Designing a minibinder against a DUF1907 domain-containing protein

The target is a DUF1907 domain-containing protein from Strongyloidea.

Target sequence: MGDLGVSAQPGPGEVVHIKCSQRIGKESFPQCIQESLARHYGQSCVSLAGIFALLRGNASVHIAPDFPDKSFRSREEFDQWLQIFNLSAPLICASVINSYDPGFGLRMHHTHCYSSHNDAGHFNNDITPETVEYEGWFTAAEKIYRID

Starting binder sequence: SLKDLAKEADKAGEEGNPSKTVKVGNISLKLYTFKYDDDYYLAIVLTIRDKKTGKVKRKITFFILLLPN

This is the structural model for those sequences.
């Protein structure tokens, strides 16, 4: 991927526009943004909220069934509870990304996807690094609101 | 309310606020800013159209409160 917005960090009210193709590393698109944000801000806690599109390629997504009624005792039990899917572009994903957790148990990034048919669950990663294309828009914010 | 926010967003989009549109197949995104109740928001309108008829099948609007300068 090219520049992930580290050199163009958004000020208040600014929108960062990101376009990338071909994933080189193992880290997902939102994870790469999170790591760039973390490198830039250190222990200052900054949040981005935004929308990105998987324009080309395929992605792995998961759905966690509602309300597990027990703690998981192994990774295998957790994996059986999750439902994992392979979805084709286009996917539209809403994402909130944090630079640093000062001990509050923050999720460092959290991404929910929408396909042409339905809500598609949570974004894991693309599975087509050679052909993948992303376009995204992010701004300094802690929340994204949705209305159907 | 969020419904009032969505109505103001639609009004701003029709008034020709500067916007960007990205289309991929039968999905489109339109992005623009607007003002509501003294705050500024980024609106991201996702439209999914029926491939055969071109009619809107689904519309989802996302809003992000823009922090003041």
């Amino acid at each position: 991927m090219g520049d992930l917005g580290v050199s163009a960090q958004p000020g208040p009210g600014e929108v960062v526009h990101i376009k990338c193709s071909q994933r080189i590393g193992k880290e997902s698109f939102p994870q790469c943004i999170q790591e760039s944000l973390a490198r830039h801000y250190g222990q200052s806690c900054v949040s981005l909220a935004g929308i990105f599109a998987l324009l080309r390629g395929n992605a792995s997504v998961h759905i966690a069934p509602d309300f597990p009624d027990k703690s998981f005792r192994s990774r295998e039990e957790f994996d059986q509870w999750l439902q994992i899917f392979n979805l084709s572009a286009p996917l539209i994903c809403a994402s909130v990304i944090n630079s640093y957790d000062p001990g509050f148990g923050l999720r460092m990034h959290h991404t929910h996807c929408y396909s042409s048919h339905n809500d598609a669950g949570h974004f894991n990663n693309d599975i087509t690094p050679e052909t993948v294309e992303y376009e995204g828009w992010f701004t300094a914010a802690e929340k994204i609101y949705r209305i159907d | 309310s969020l419904k009032d926010l969505a109505k103001e967003a639609d009004k701003a989009g029709e008034e020709g606020n500067p916007s960007k549109t990205v289309k991929v197949g039968n999905i489109s995104l339109k992005l623009y800013t607007f003002k509501y109740d003294d705050d500024y928001y980024l609106a991201i309108v996702l439209t999914i159209r029926d491939k055969k008829t071109g009619k809107v099948k689904r519309k989802i609007t996302f809003f992000i409160l823009l922090l003041p300068n």

All structures and effects on binding described here come from computational prediction, and none was measured in a laboratory.

1. Q: With the starting binder as the baseline, what does the loop edit Leu66→Gln do?

A: It scores far below the baseline and is dropped. Leu66 rests against target Gly13 and Thr139, whereas the variant has no reliably predicted binding position. A polar amide probably substitutes poorly for leucine's nonpolar surface here.

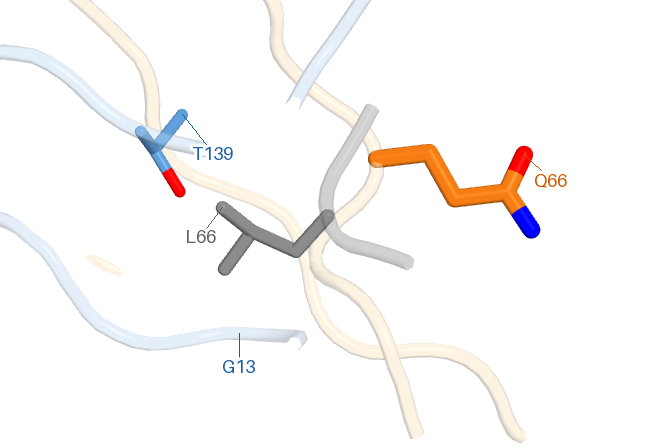
Leu66→Gln is overlaid on the earlier pose near target Gly13 and Thr139, with the old side chain gray, the new one orange and target residues blue. The close-ups each come from a single predicted structure, whose polar contacts are dashed; the text follows the consensus of the predictions, so the two can differ.

2. Q: How do Val22→Glu in strand 1 and Leu65→Val in strand 4 fare together?

A: A much weaker binder is expected, so neither is kept. Val22 lies against target Trp137, while Leu65 only grazes target Ala140 and Ala141. The edited binder cannot be placed with confidence. A charge beside the tryptophan ring is a plausible cause, though the edits are not tested separately.

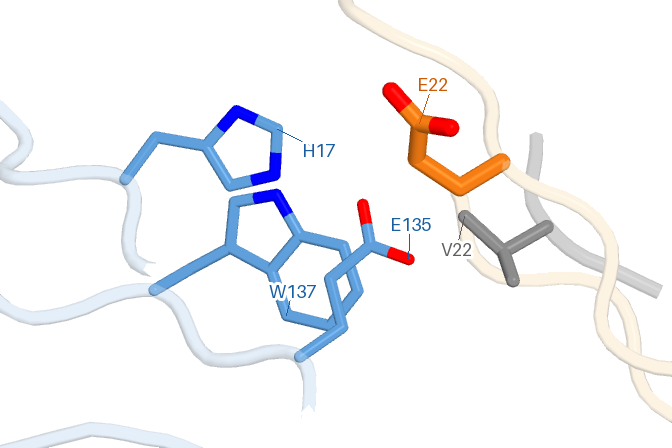
Val22→Glu is shown with target His17, Glu135 and Trp137.

3. Q: What follows from Leu29→Phe in strand 2?

A: The variant scores far below the baseline and is discarded. The ring retains leucine's contacts with target Ile92 and Trp137 and adds Ile51. Elsewhere, binder Leu67 gains target Ala141 but loses Pro12 and its backbone hydrogen bond to Gly13. The extra bulk may shift how the binder sits.

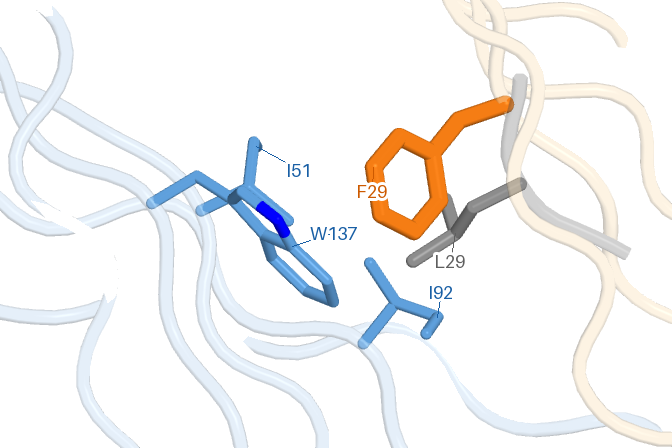
Leu29→Phe is shown with target Ile51, Ile92 and Trp137.

4. Q: How does Ile64→Val in strand 4 compare with the baseline?

A: It is expected to be a weaker binder, so Ile64 stays. Valine, one carbon smaller, still meets target Thr139 and Ile144 but no longer reaches Ala49, suggesting an underfilled hydrophobic site. Binder Leu29 also loses touch with target Ile92.

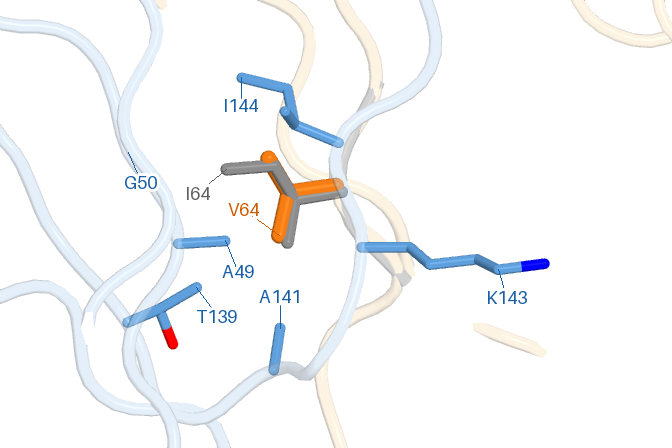
Ile64→Val appears among target Ala49, Thr139 and Ile144.

5. Q: What about Ile60→Val, on the same strand?

A: This scores below the baseline and is not adopted. Isoleucine lies against target Tyr114 and Arg146, while valine reaches only Arg146. The lost nonpolar contact with the tyrosine ring likely accounts for the difference.

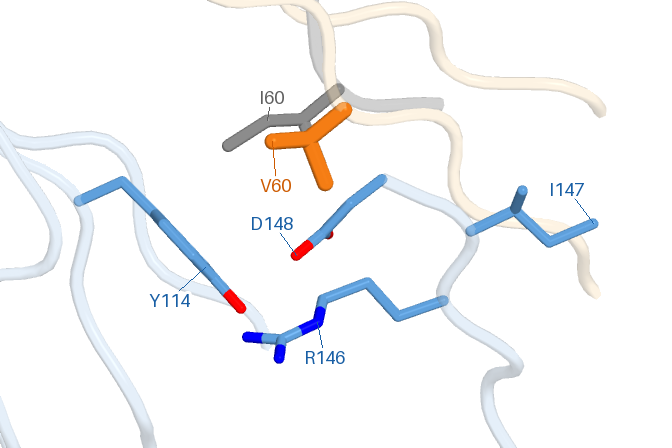
Ile60→Val appears beside target Tyr114 and Arg146.

6. Q: What happens with Phe62→Met and Phe63→Asn in strand 4, plus Leu67→Tyr in the following loop?

A: The combination scores far below the baseline and is rejected. Phe62 nestles among target Ile51, Ala94, Tyr114, Ile144 and Arg146. Binder Phe63 covers target Tyr145 and Ile147, and binder Leu67 meets target Pro12, Gly13 and Ala140. No dependable complex is predicted after the edits, and their individual effects cannot be separated.

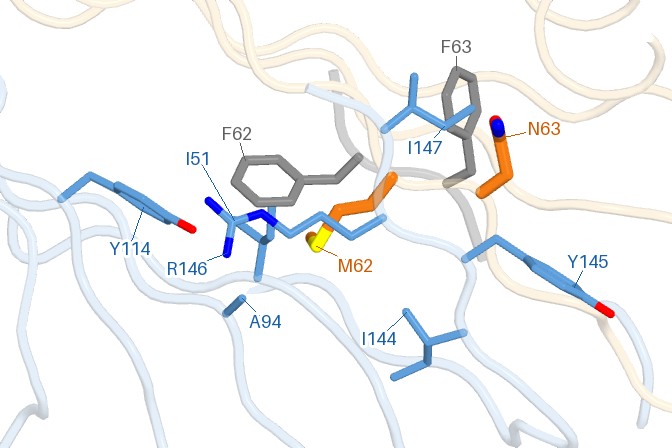
Phe62→Met and Phe63→Asn are drawn with target Ile51, Tyr114, Tyr145 and Ile147.

7. Q: What is the effect of Lys20→Gly and Val24→Ala in strand 1?

A: The pair scores about level with the baseline, which stays in place. Glycine gives up lysine's contacts with target His17 and Trp137, while alanine still touches target Pro90 as valine does. The Lys20 side chain therefore seems to contribute little.

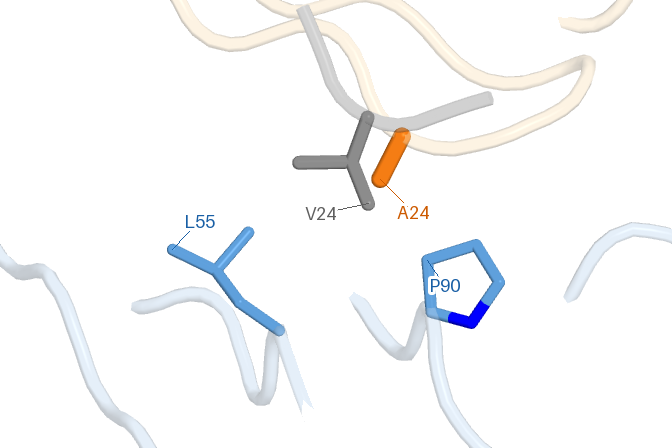
Val24→Ala is shown near target Leu55 and Pro90.

8. Q: How does Phe63→Ile in strand 4 fare?

A: It is expected to be a stronger binder and becomes the baseline. The backbone hydrogen bond to target Tyr145 persists, but side-chain packing against Tyr145 and Ile147 drops away in this model, as does binder Leu67's contact with target Pro12. These contacts do not explain the gain. One possibility is that β-branched isoleucine steadies the strand.

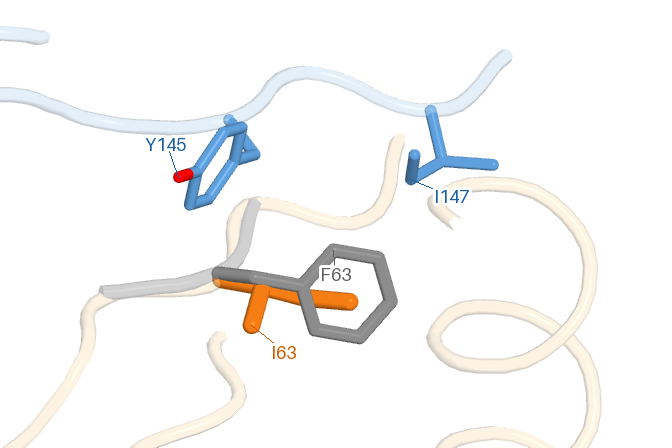
Phe63→Ile is drawn beside target Tyr145 and Ile147.

9. Q: What comes of Val24→Ile in strand 1 with Leu42→Gln in strand 3?

A: The result scores far below the baseline, and both edits are dropped. Position 24 touches target Leu55 and Pro90 either way, but Gln42 only brushes target Val15, against which leucine sits snugly. Binder Leu67 loses its backbone bond to target Gly13, although new contacts form with target Tyr145 and Glu142. Polarity at position 42 may be the problem, but it is not isolated.

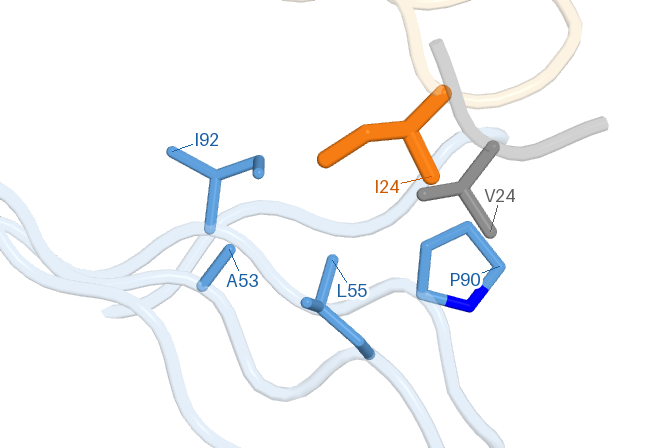
Val24→Ile appears with target Ala53, Leu55, Pro90 and Ile92.

10. Q: What do Phe62→Val and Ile64→Trp in strand 4 do alongside the loop edit Pro68→Lys?

A: They are expected to give a much weaker binder and are set aside. The variant finds no convincing placement. Valine may leave a gap between target Ile51 and Tyr114, while tryptophan may crowd the site at target Ala49, Thr139 and Ile144. Pro68 only skims target Pro12, but replacing it could also matter.

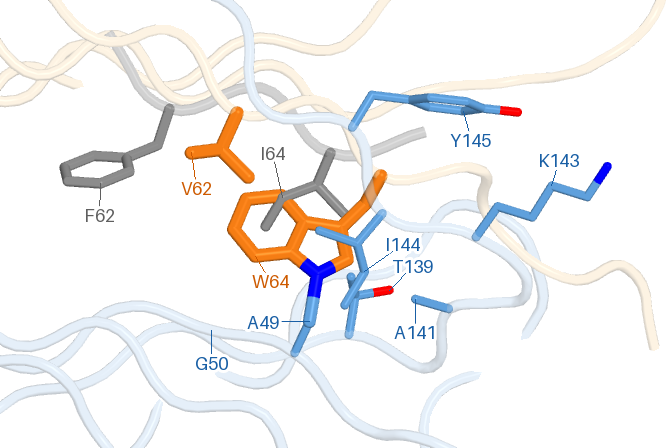
Ile64→Trp and Phe62→Val are shown with target Ala49, Thr139 and Ile144.

11. Q: Where does Ile60→Phe in strand 4 leave the design?

A: It scores far below the baseline, so Ile60 remains. Phenylalanine keeps the contacts with target Tyr114 and Arg146, yet binder Val24, Ile27 and Leu29 lose target Pro90, Ser116 and Ile92, respectively. Taken with trial 5, this suggests a closely sized site where valine falls short and a ring pushes the neighboring strands away.

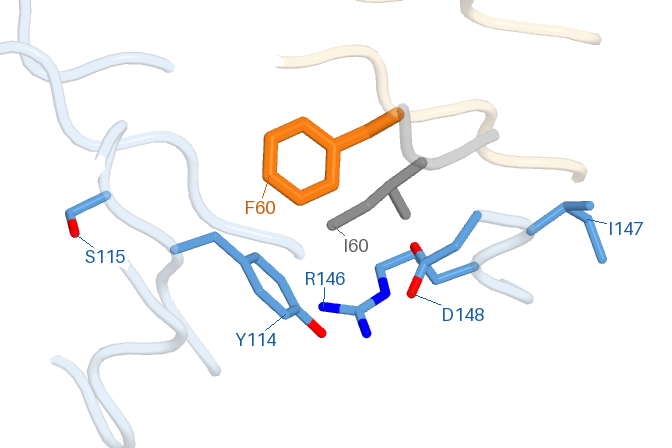
Ile60→Phe is drawn near target Tyr114 and Arg146.

12. Q: How do Val22→Leu in strand 1, Gly25→Glu in the next loop and Lys35→Glu in strand 2 fare?

A: Together they score above the baseline and are carried forward. Leu22 keeps target Trp137 and adds Leu55, Glu25 makes a new contact with target Pro90, and position 35 still has no consistent partner. Binder Lys20 gains a hydrogen bond to target His17 and binder Leu67 regains target Pro12, while binder Leu29 loses target Trp137. Broader packing may explain the gain, but no single edit can be credited.

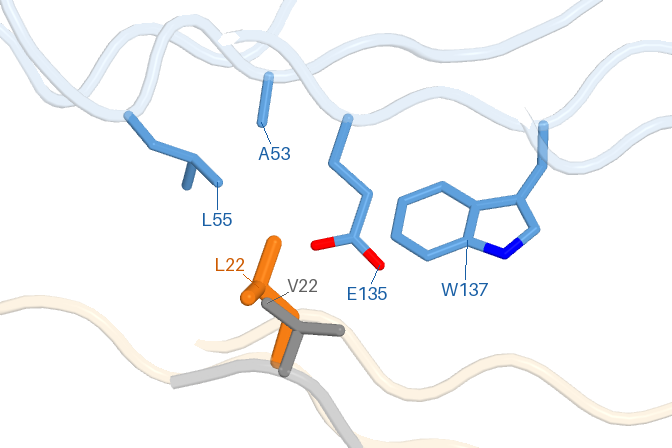
Val22→Leu appears with target Leu55 and Trp137.

13. Q: What results from Val24→Ile in strand 1, Leu46→Asn in strand 3 and the loop edit Leu66→Trp?

A: This is expected to be a much weaker binder and is discarded. In the baseline, Val24 meets target Leu55 and Pro90, Leu46 meets target Ile92 and Tyr114, and Leu66 meets target Thr139. The variant's position on the target is uncertain. An amide on a hydrophobic patch or excess bulk at either other site could be responsible.

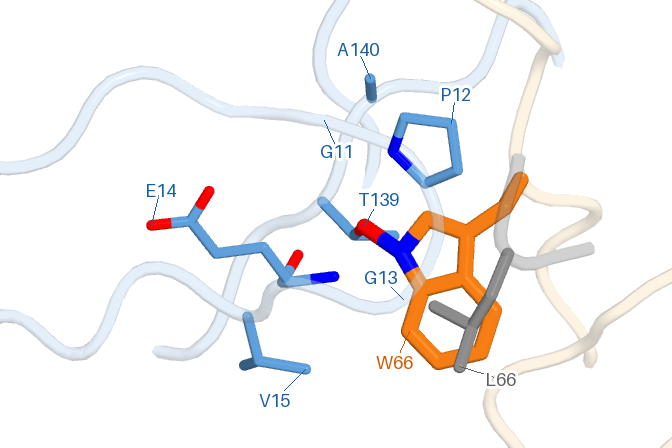
Leu66→Trp is shown near target Gly13, Val15 and Thr139.

14. Q: What happens with Tyr40→Ile in strand 3 and Lys51→Glu in a loop?

A: The variant scores about the same, and the baseline is retained. Neither position has a lasting target contact before or after, which fits the outcome. Binder Lys20 loses a salt bridge to target Glu135 at no apparent cost.

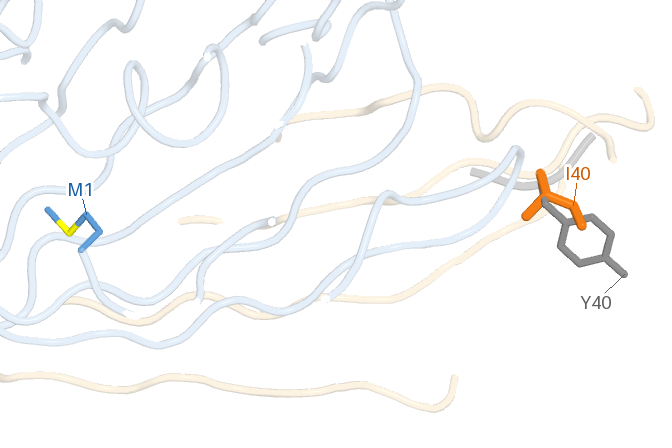
Tyr40→Ile is drawn with target Met1.

15. Q: How do Ile27→Met in strand 2 and Phe62→Trp in strand 4 compare with the baseline?

A: A stronger binder is expected, and both edits join the baseline. Met27 keeps target Pro90, Ile92 and Ser116 and adds Ser115. Trp62 holds target Ile51, Ala94, Tyr114 and Arg146 but loses Ile144. Binder Leu5, Asn26 and Leu29 gain packing against target Tyr145, Ser116 and Ile51, respectively, while binder Lys20 loses its links to target His17, Glu135 and Trp137. Flexible methionine and the broader ring may fit this surface more fully, though their shares are unknown.

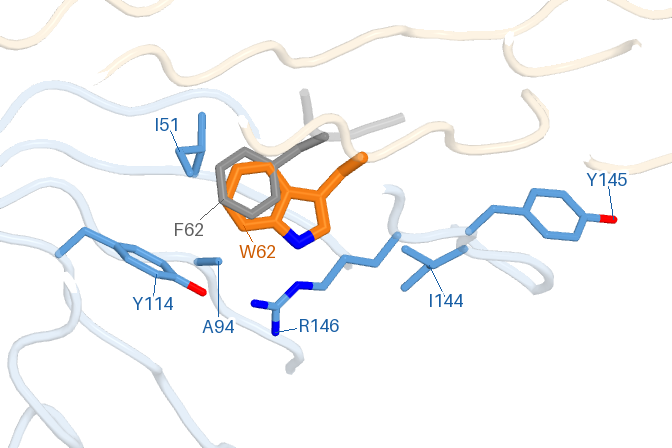
Phe62→Trp appears among target Ile51, Ala94, Tyr114 and Arg146.

16. Q: What do Leu22→Tyr in strand 1 and the loop edit Asn26→Ser do?

A: They score far below the baseline and are not kept. Tyr22 gives up target Leu55 and Trp137 and only grazes Glu135. Ser26 loses asparagine's hydrogen bond to the backbone of target Ser116 and hardly reaches that residue. Binder Leu42 also loses target Val15, and binder Arg58 its bonds to target Asn118 and Asp148. Either edit could be unsettling the wider interface.

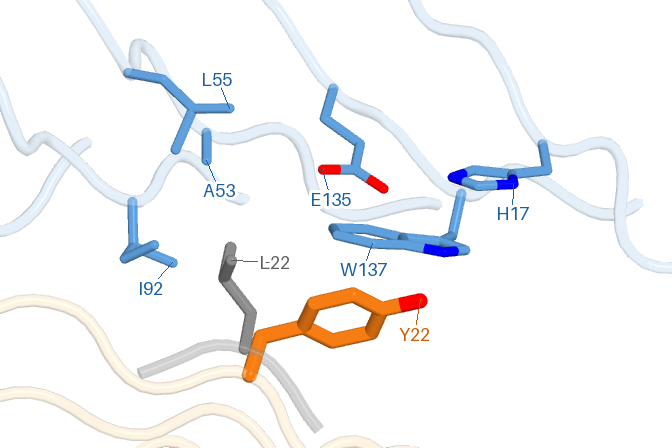
Leu22→Tyr is shown with target Leu55, Glu135 and Trp137.

The best design comes from trial 15 and scores far above the start, with a confidently predicted interface. It carries Val22→Leu, Gly25→Glu, Ile27→Met, Lys35→Glu, Phe62→Trp and Phe63→Ile.

Final binder sequence: SLKDLAKEADKAGEEGNPSKTLKVENMSLKLYTFEYDDDYYLAIVLTIRDKKTGKVKRKITWIILLLPN

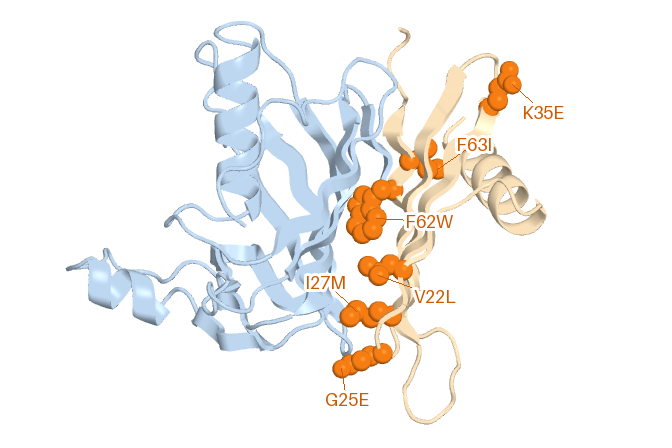
The final complex shows the target in pale blue and the binder in pale orange, with side chains that differ from the start as orange spheres.

The predictions favor a binder whose fourth strand pairs with the target backbone, with positions 61, 63 and 65 bonding to target Ile147, Tyr145 and Lys143. Single edits support isoleucine at binder positions 60, 63 and 64 and leucine at 29 and 66. Combined edits suggest a large aromatic at 62 against target Ile51 and Tyr114, leucine at 22 against target Leu55 and Trp137, methionine at 27, and nonpolar side chains at 42 and 46. Around this core, binder Asn26 bonds to target Ser116, and binder Arg58 forms salt bridges with target Asp119 and Asp148.

The predictions disfavor polar replacements at the hydrophobic contacts, phenylalanine at binder position 29 or 60, and trimming 60 or 64 to valine. Binder positions 20, 40 and 51 appear more tolerant of change.